# Mutating a nanobody against putative biofilm stress and motility protein A

The target was putative biofilm stress and motility protein A from Enterobacteriaceae.

Target sequence: MKSTTLLALVFFSTLSLSVQAAQQIDQEQAAQRQSVGVVSVSNQSGSLDDVVRALDSKATKAGASYFRIVSAGTPADSSHWRGSAEIYR

Starting nanobody sequence: QVQLQESGGGLVQAGGSLRLSCAASGSIVELPFMDWDRQAPGKQRELVATILLNGGTDYADSVKGRFTISRDNAKNTVYLQMNSLKPEDTAVYYCNANKFEDYTSGRNYWGQGTQVTVSS

Structure prediction before any mutation:
Amino acid sequence: MKSTTLLALVFFSTLSLSVQAAQQIDQEQAAQRQSVGVVSVSNQSGSLDDVVRALDSKATKAGASYFRIVSAGTPADSSHWRGSAEIYR
Amino acid sequence: QVQLQESGGGLVQAGGSLRLSCAASGSIVELPFMDWDRQAPGKQRELVATILLNGGTDYADSVKGRFTISRDNAKNTVYLQMNSLKPEDTAVYYCNANKFEDYTSGRNYWGQGTQVTVSS
């Protein structure tokens, strides 16, 4: 007995499913883009690069293509970073 | 230079409300953002809310739906409306701002803070 099961591989044609990391841009690059919100991080250990990566991650999870860091720093009595970014489509 | 002065703190019962003000000496329309942070005893300072020049906002998860940040550029003032307060909201609240020239320097303007105490 042979069962010719033609399993049509339904390729979801949306193969661009890899989540593209949001790209950091500056204010000049952001001038013509539509702002879609703000993301922020607090209590981020490590360096400035770690806060940049954390903001990128939040922007990416929010579905943004771009982010522009508005603030990043360590409060005077803290070894941890905080920051915020505007996000764009 | 920008100088920031917080006010509006105090003692309030759980479930109550307070409105904090942060008055700026200088135009806050030039600042790309203004934030509220808080620091509870023995804890690190944490970002509570941020508002951008264009009005975009973000909040810490612990205060979403209870706190509202707003700005009044005519009065050079940023507000934090705190509703449904909990004992866990007890902290010194600081406002801060930065000019957007070089975020890598970490230079922010900070106020001296205002104490909020929420009793059960």

The site lay mostly on the target's strands, where nonpolar Val38, Ile69 and Val70 mixed with polar Ser40 and Ser71 and charged Arg68, Arg82 and Glu86. Numbering is sequential along each chain, not by an antibody scheme, and all mutations were in the binder. Every structure and binding outcome here was computed, not measured.

## Leucine 52 to lysine

Leu52 in CDR2 rested against target Val38, Val70 and Glu86. Per the model, lysine probably impaired recognition, and leucine stayed. No reliable binding arrangement emerged. A charge beside two valines may have cost more than pairing with Glu86 could repay.

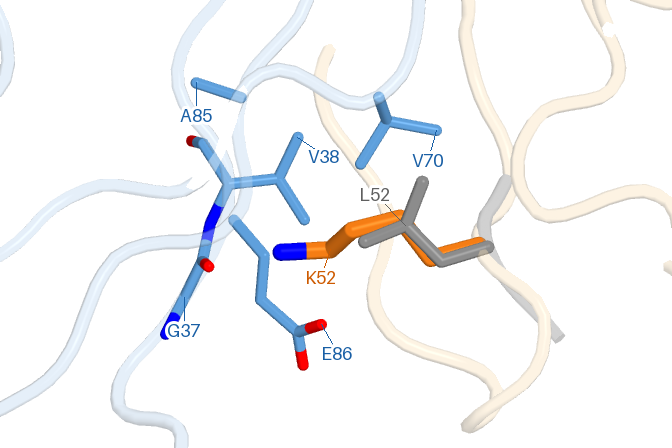
Leucine 52 (gray) to lysine (orange), overlaid on the earlier pose, with target Val38, Val70 and Glu86 in blue. Each close-up shows one of several predicted models, with close polar atoms joined by dashes; the description keeps to bonds found in a majority of the models.

## Asparagine 54 to arginine

Asn54 in CDR2 hydrogen-bonded to target Glu86. Predicted binding with arginine was stronger, making this mutant the best design so far. Arg54 held no steady contact, while binder Asp58 gained packing against target Val39 and binder Gln44 lost its hydrogen bond to target His80. These changes did not clearly explain the gain.

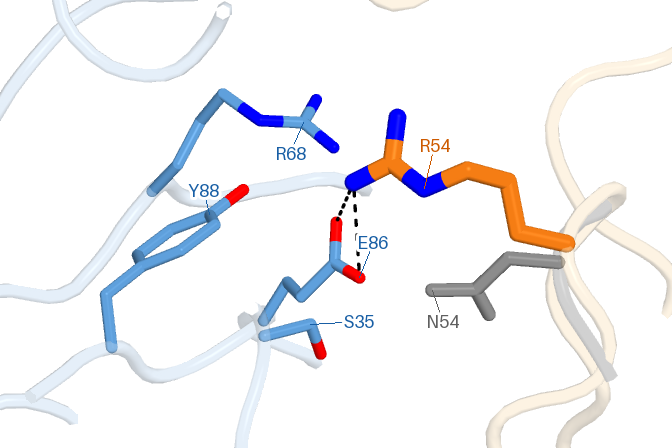
Asparagine 54 to arginine, with target Ser35, Arg68, Glu86 and Tyr88.

## Phenylalanine 100 to glutamine

Phe100 in CDR3 had no lasting target contact. The glutamine mutant was predicted to engage less tightly than the best design so far and was dropped. Gln100 also found no partner, suggesting an indirect effect: binder Gln44 regained its bond, but the backbone of binder Leu47 lost one to target Ser42.

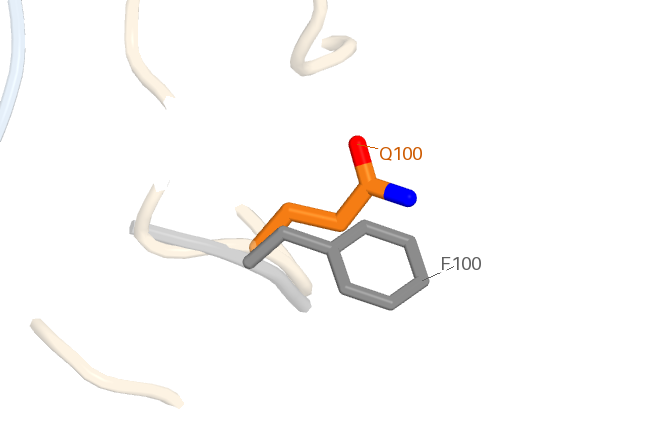
Phenylalanine 100 to glutamine, with no target residue close enough to draw.

## Serine 105 to glycine

Ser105 in CDR3 made no steady contact either. Relative to the best design so far, the glycine mutant was predicted to bind far worse and was discarded. It could not be placed reliably, perhaps because glycine loosened the loop carrying binder Tyr103.

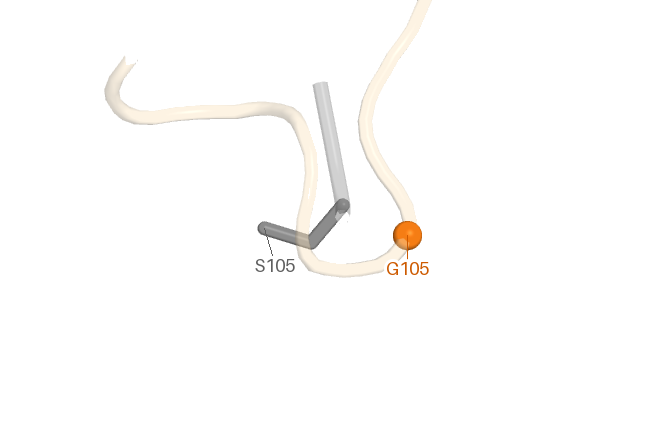
Serine 105 to glycine, overlaid on the earlier pose, with no target residue nearby.

## Glycine 56 to serine

Gly56 in CDR2 grazed target Val38. Serine lowered the predicted affinity and was not kept. Yet Ser56 packed against target Gly37 and Val38, and binder Gln44 and Glu101 gained hydrogen bonds to target His80 and Gln27, respectively. The added contacts left the decline unexplained.

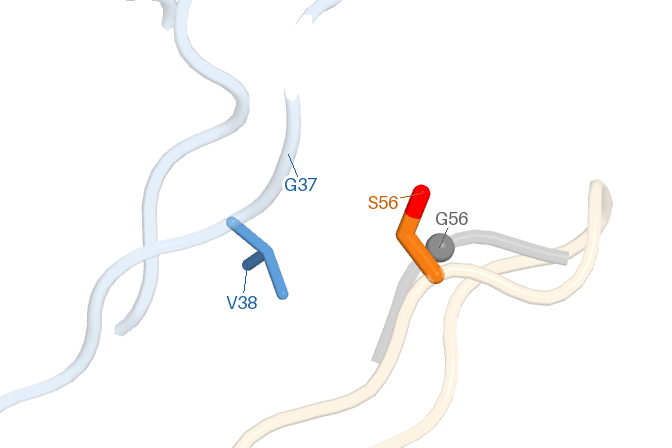
Glycine 56 to serine, with target Gly37 and Val38.

## Phenylalanine 33 to glutamine, threonine 57 to isoleucine, glutamate 101 to leucine

Phe33 in CDR1 lay against target Val70 and Ser71, Thr57 in CDR2 brushed target Val38, and Glu101 in CDR3 formed a salt bridge with target Arg68. Per the model, these mutations probably impaired recognition severely, and none was retained. No dependable complex emerged. Losing the ring or the charge pair could have contributed.

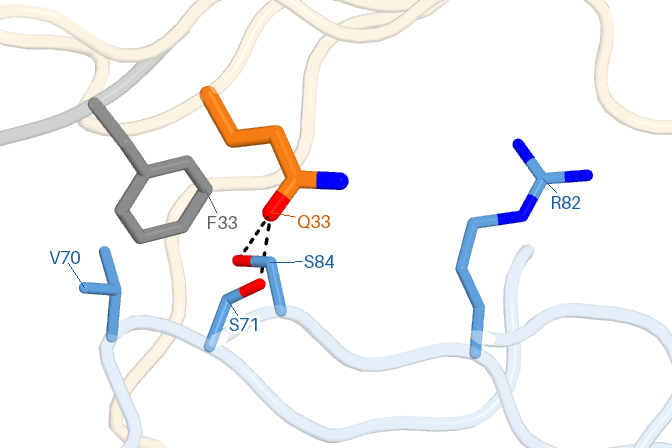
Phenylalanine 33 to glutamine, with target Val70, Ser71, Arg82 and Ser84.

## Asparagine 96 to glutamine

Asn96, at the base of CDR3, only skimmed target Arg82. Computed binding with glutamine was far weaker, so asparagine stayed. The mutant's placement was uncertain, but the longer side chain may have fitted poorly where the loop began.

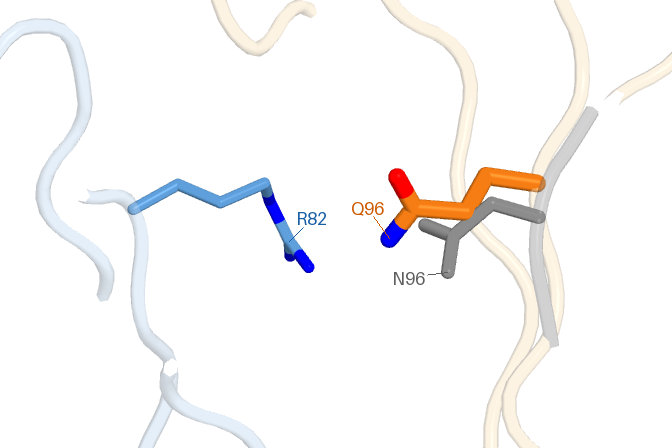
Asparagine 96 to glutamine, with target Arg82.

## Phenylalanine 33 to valine, glycine 56 to asparagine, tyrosine 103 to phenylalanine

Phe33 covered target Val70 and Ser71, and Gly56 grazed target Val38. Tyr103 in CDR3 hydrogen-bonded to target Gln24 and lay against Leu48, Ile69, Ser71 and Ala72. The mutant was predicted to engage less tightly and was set aside.

Val33 kept only target Val70, and Phe103 only target Ile69. Asn56 bonded to target Ser35 and Glu86 and packed against Gly37 and Val38, but the thinner packing elsewhere plausibly outweighed this.

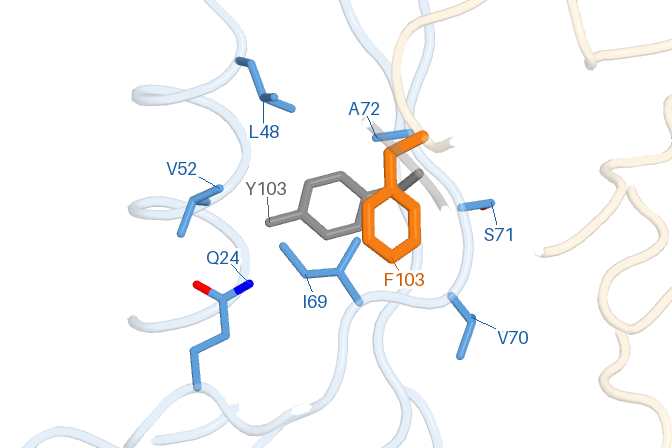
Tyrosine 103 to phenylalanine, with target Gln24, Leu48, Ile69, Ser71 and Ala72.

## Leucine 52 to tyrosine, aspartate 58 to glycine, asparagine 96 to histidine

Leu52 touched target Val38, Val70 and Glu86, and Asn96 skimmed target Arg82. Asp58 in CDR2 met target Val38 and Val39 and hydrogen-bonded to Ser40's backbone and side chain. This mutant was expected to bind far worse and was dropped. It had no trustworthy pose. Crowding and the removal of aspartate's bonds were possible causes.

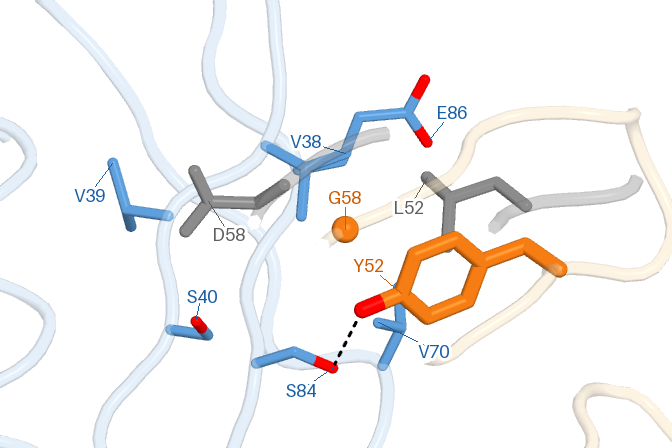
Leucine 52 to tyrosine and aspartate 58 to glycine, with target Val38, Ser40, Val70 and Glu86.

## Phenylalanine 33, arginine 54 and asparagine 108 to tyrosine

Phe33 covered target Val70 and Ser71, Arg54 lacked a steady partner, and Asn108 in CDR3 brushed target Arg82. The tyrosines sharply lowered the predicted affinity and were not kept. No convincing complex formed in the model, perhaps because of the added bulk.

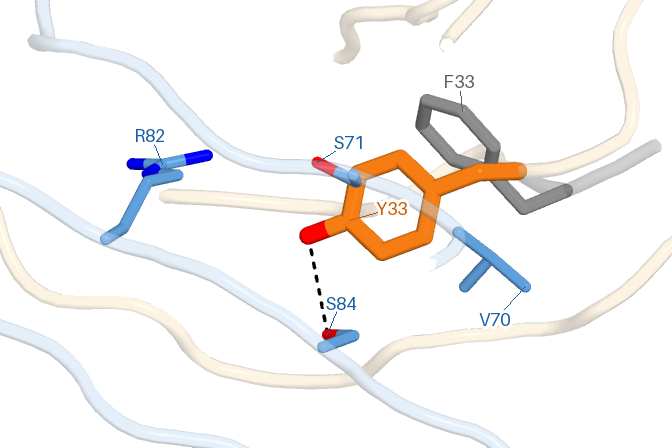
Phenylalanine 33 to tyrosine, with target Val70, Ser71, Arg82 and Ser84.

## Arginine 54 to histidine, glycine 56 to serine, glutamate 101 to glutamine

Arg54 had no steady partner, Gly56 grazed target Val38, and Glu101 paired with target Arg68. Per the model, this combination probably impaired recognition greatly, and it was discarded. Its docking was unresolved. Neutralizing Glu101 may have compounded the cost already seen with Ser56.

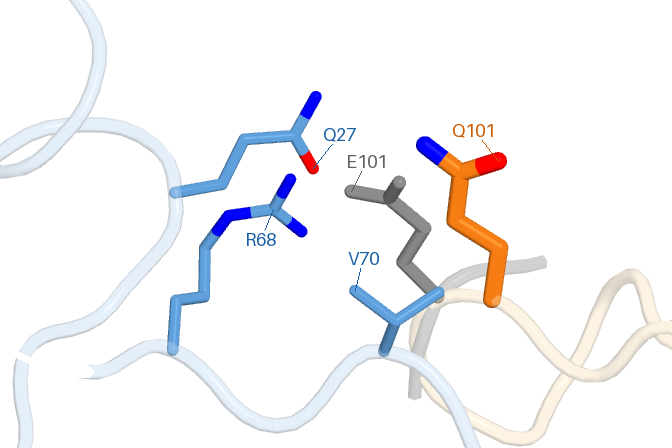
Glutamate 101 to glutamine, with target Gln27, Arg68 and Val70.

## Arginine 54 to asparagine, glycine 56 to serine, asparagine 98 to glycine

Neither Arg54 nor CDR3's Asn98 steadily touched the target, and Gly56 grazed target Val38. Predicted binding was stronger, and this mutant became the best design so far.

Asn54 hydrogen-bonded to target Ser35 and Glu86, and Ser56 lay against target Gly37 and Val38. Binder Thr50 reached target Val38 and binder Asn108 bonded to target Ser71, while Tyr103 lost its bond to target Gln24. Asn54 and Ser56 had each fared worse before, so Gly98 may have let the loops settle differently, although it was never tested alone.

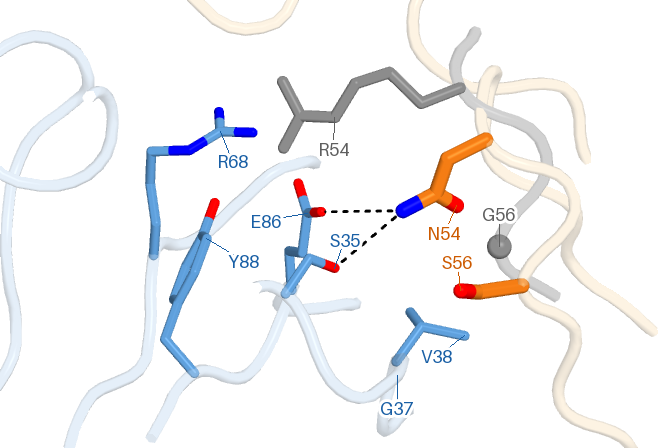
Arginine 54 to asparagine and glycine 56 to serine, with target Ser35, Gly37, Val38 and Glu86.

## Glutamate 101 to leucine

Glu101 now only brushed target Gln27. The leucine mutant was predicted to engage far less tightly, so glutamate stayed. Leu101 found no steady partner, and binder Leu47 and Asn108 lost contacts with target Arg82 and Ser71, respectively. The negative charge may have helped position CDR3 even without a salt bridge.

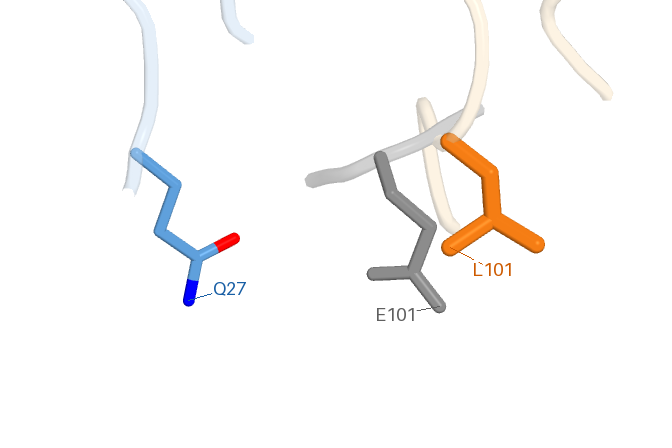
Glutamate 101 to leucine, with target Gln27.

## Phenylalanine 33 to serine

Phe33 still covered target Val70 and Ser71. Relative to the best design so far, the serine mutant bound worse in the model and was dropped. Ser33 hydrogen-bonded to target Ser71, and binder Pro32 and Phe100 gained packing along that strand, but binder Gln44, Leu47 and Asn108 lost contacts. A small polar group apparently could not replace the ring.

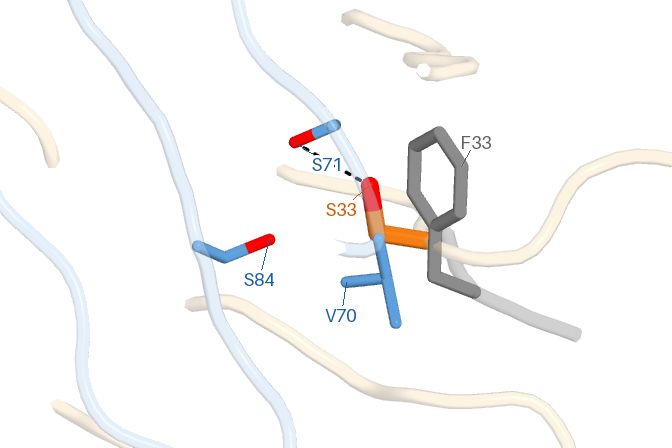
Phenylalanine 33 to serine, with target Val70, Ser71 and Ser84.

## Asparagine 96 to proline

Asn96 lightly touched target Ser71 and Arg82. Proline greatly lowered the computed affinity and was rejected. Pro96 still skimmed Arg82, but binder Asn108 lost its bond to Ser71. As with glutamine here, the likely problem was a disturbed base for CDR3.

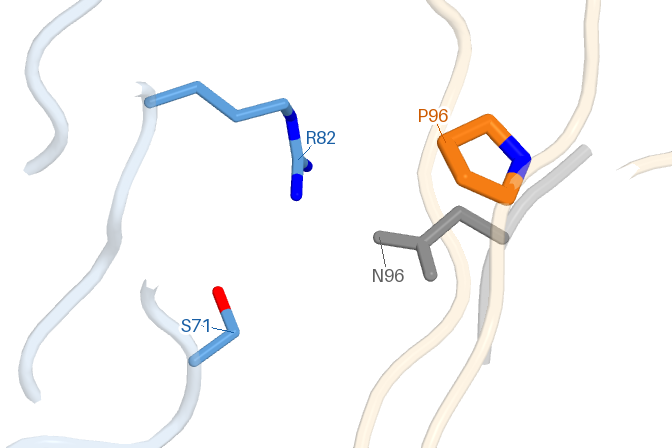
Asparagine 96 to proline, with target Ser71 and Arg82.

## Phenylalanine 100 to glutamine

Phe100 now rested against target Arg68. Per the model, glutamine probably enhanced recognition, and it was carried forward. Gln100 only grazed target Gln27 and Arg68, but the binder's framework residues Glu46 and Leu47 packed against target Ser42, with Leu47 adding a backbone-to-backbone hydrogen bond. Earlier, this mutation had cost a Ser42 bond, so its effect may have depended on how the surrounding sequence seated the framework.

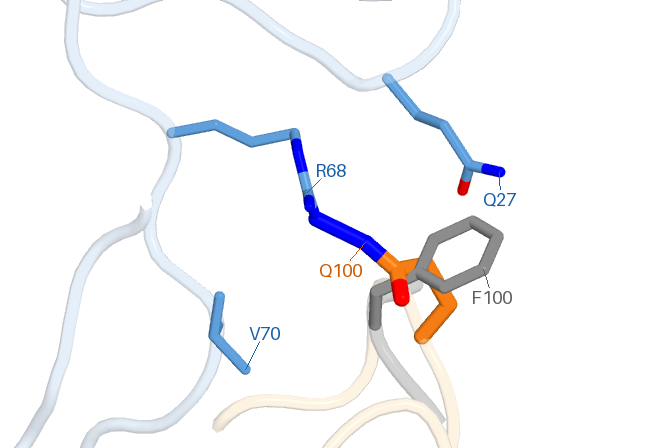
Phenylalanine 100 to glutamine, with target Gln27, Arg68 and Val70.

## Phenylalanine 33 to tryptophan, aspartate 58 and tyrosine 103 to isoleucine

Phe33 and Tyr103 together covered target Ile69 through Ala72, while Asp58 lay along target Val38 through Ser40, bonding to the serine. Predicted binding was far weaker, and the mutant was discarded. It could not be docked with confidence, plausibly because both patches changed at once.

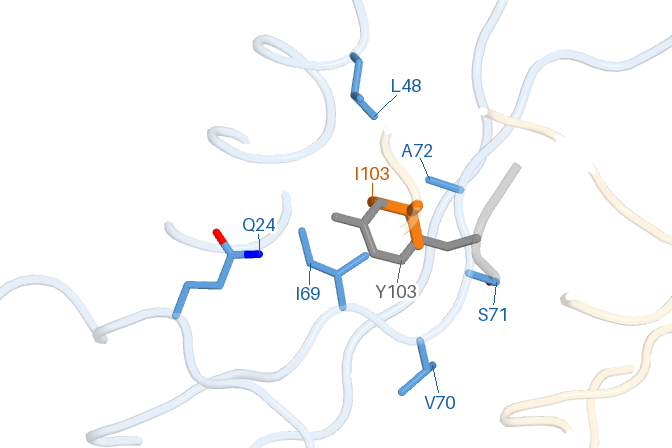
Tyrosine 103 to isoleucine, with target Leu48, Ile69, Ser71 and Ala72.

## Asparagine 54 to isoleucine, tyrosine 59 to valine, asparagine 96 to proline

Asn54 bonded to target Ser35 and Glu86, Tyr59 in CDR2 brushed target Ser40, and Asn96 skimmed target Arg82. The mutant was expected to engage far less tightly and was dropped. Its binding mode was unclear. Pro96, already costly alone, was a likely contributor.

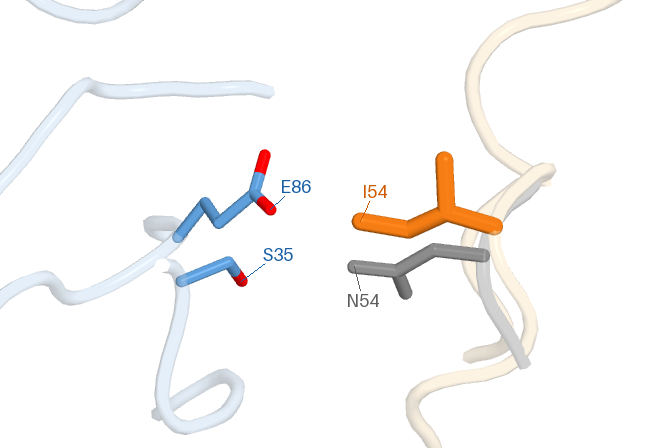
Asparagine 54 to isoleucine, overlaid on the earlier pose, with target Ser35 and Glu86.

## Leucine 52 to isoleucine, serine 56 to asparagine, asparagine 108 to aspartate

Leu52 met target Val38, Val70 and Glu86, Ser56 met target Gly37 and Val38, and Asn108 brushed target Ser71 and Arg82. Relative to the best design so far, this mutant was predicted to bind far worse and was not kept.

Ile52 and Asn56 preserved the packing, Asn56 bonded to target Ser35, and Asp108 formed a salt bridge with target Arg82. However, binder Glu46 and Leu47 lost their recently gained contacts with target Ser42, which may have outweighed these and other additions.

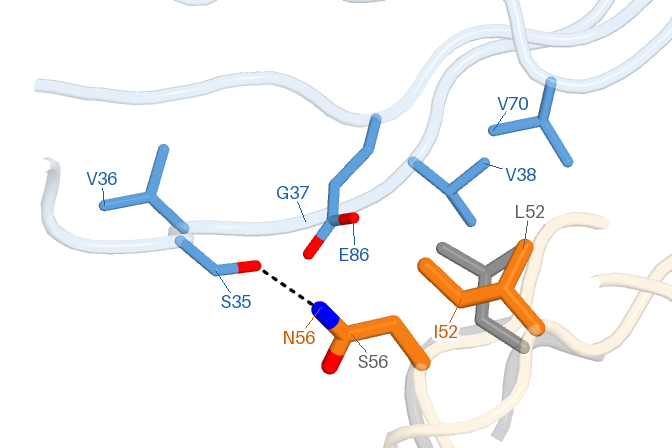
Leucine 52 to isoleucine and serine 56 to asparagine, with target Ser35, Gly37, Val38, Val70 and Glu86.

## The final design and what the predictions favored

The best design overall carried glycine 56 to serine, asparagine 98 to glycine and phenylalanine 100 to glutamine. It was predicted to bind far better than the start, with a confidently modelled interface.

Final sequence: QVQLQESGGGLVQAGGSLRLSCAASGSIVELPFMDWDRQAPGKQRELVATILLNGSTDYADSVKGRFTISRDNAKNTVYLQMNSLKPEDTAVYYCNAGKQEDYTSGRNYWGQGTQVTVSS

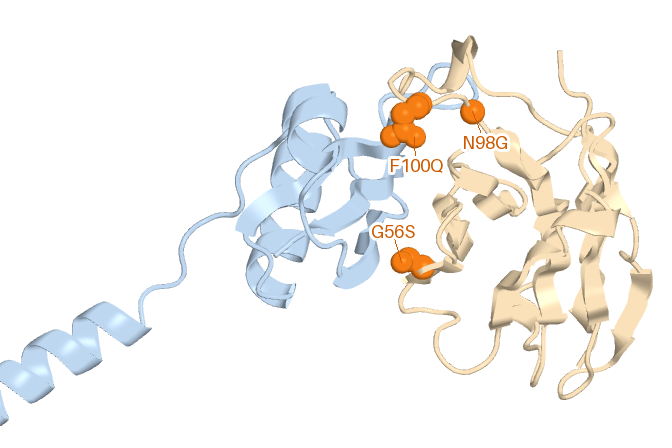
The final complex, with the target pale blue, the binder pale orange and side chains differing from the start as orange spheres.

The predictions favored nonpolar cover over the target's strands: aromatic Phe33 and Tyr103 along target Ile69 through Ala72, and Leu52 against target Val38 and Val70. Short polar side chains bordered this patch, with Asp58 bonding to target Ser40 and, in the final combination, Asn54 reaching target Ser35 and Glu86 and Ser56 meeting target Gly37 and Val38. Binder Asp35 and Asp37 formed salt bridges with target Arg82, and the framework met target Ser42, Pro75 and His80, although those binder positions were never mutated.

The predictions also favored keeping binder Asn96, Glu101 and Ser105 despite their slight or absent final contacts, while Ser56 and Gln100 appeared in improved designs only alongside Asn54 and Gly98. They disfavored lysine at position 52, a small side chain at 33, and extra polar contacts that came with a loss of existing packing.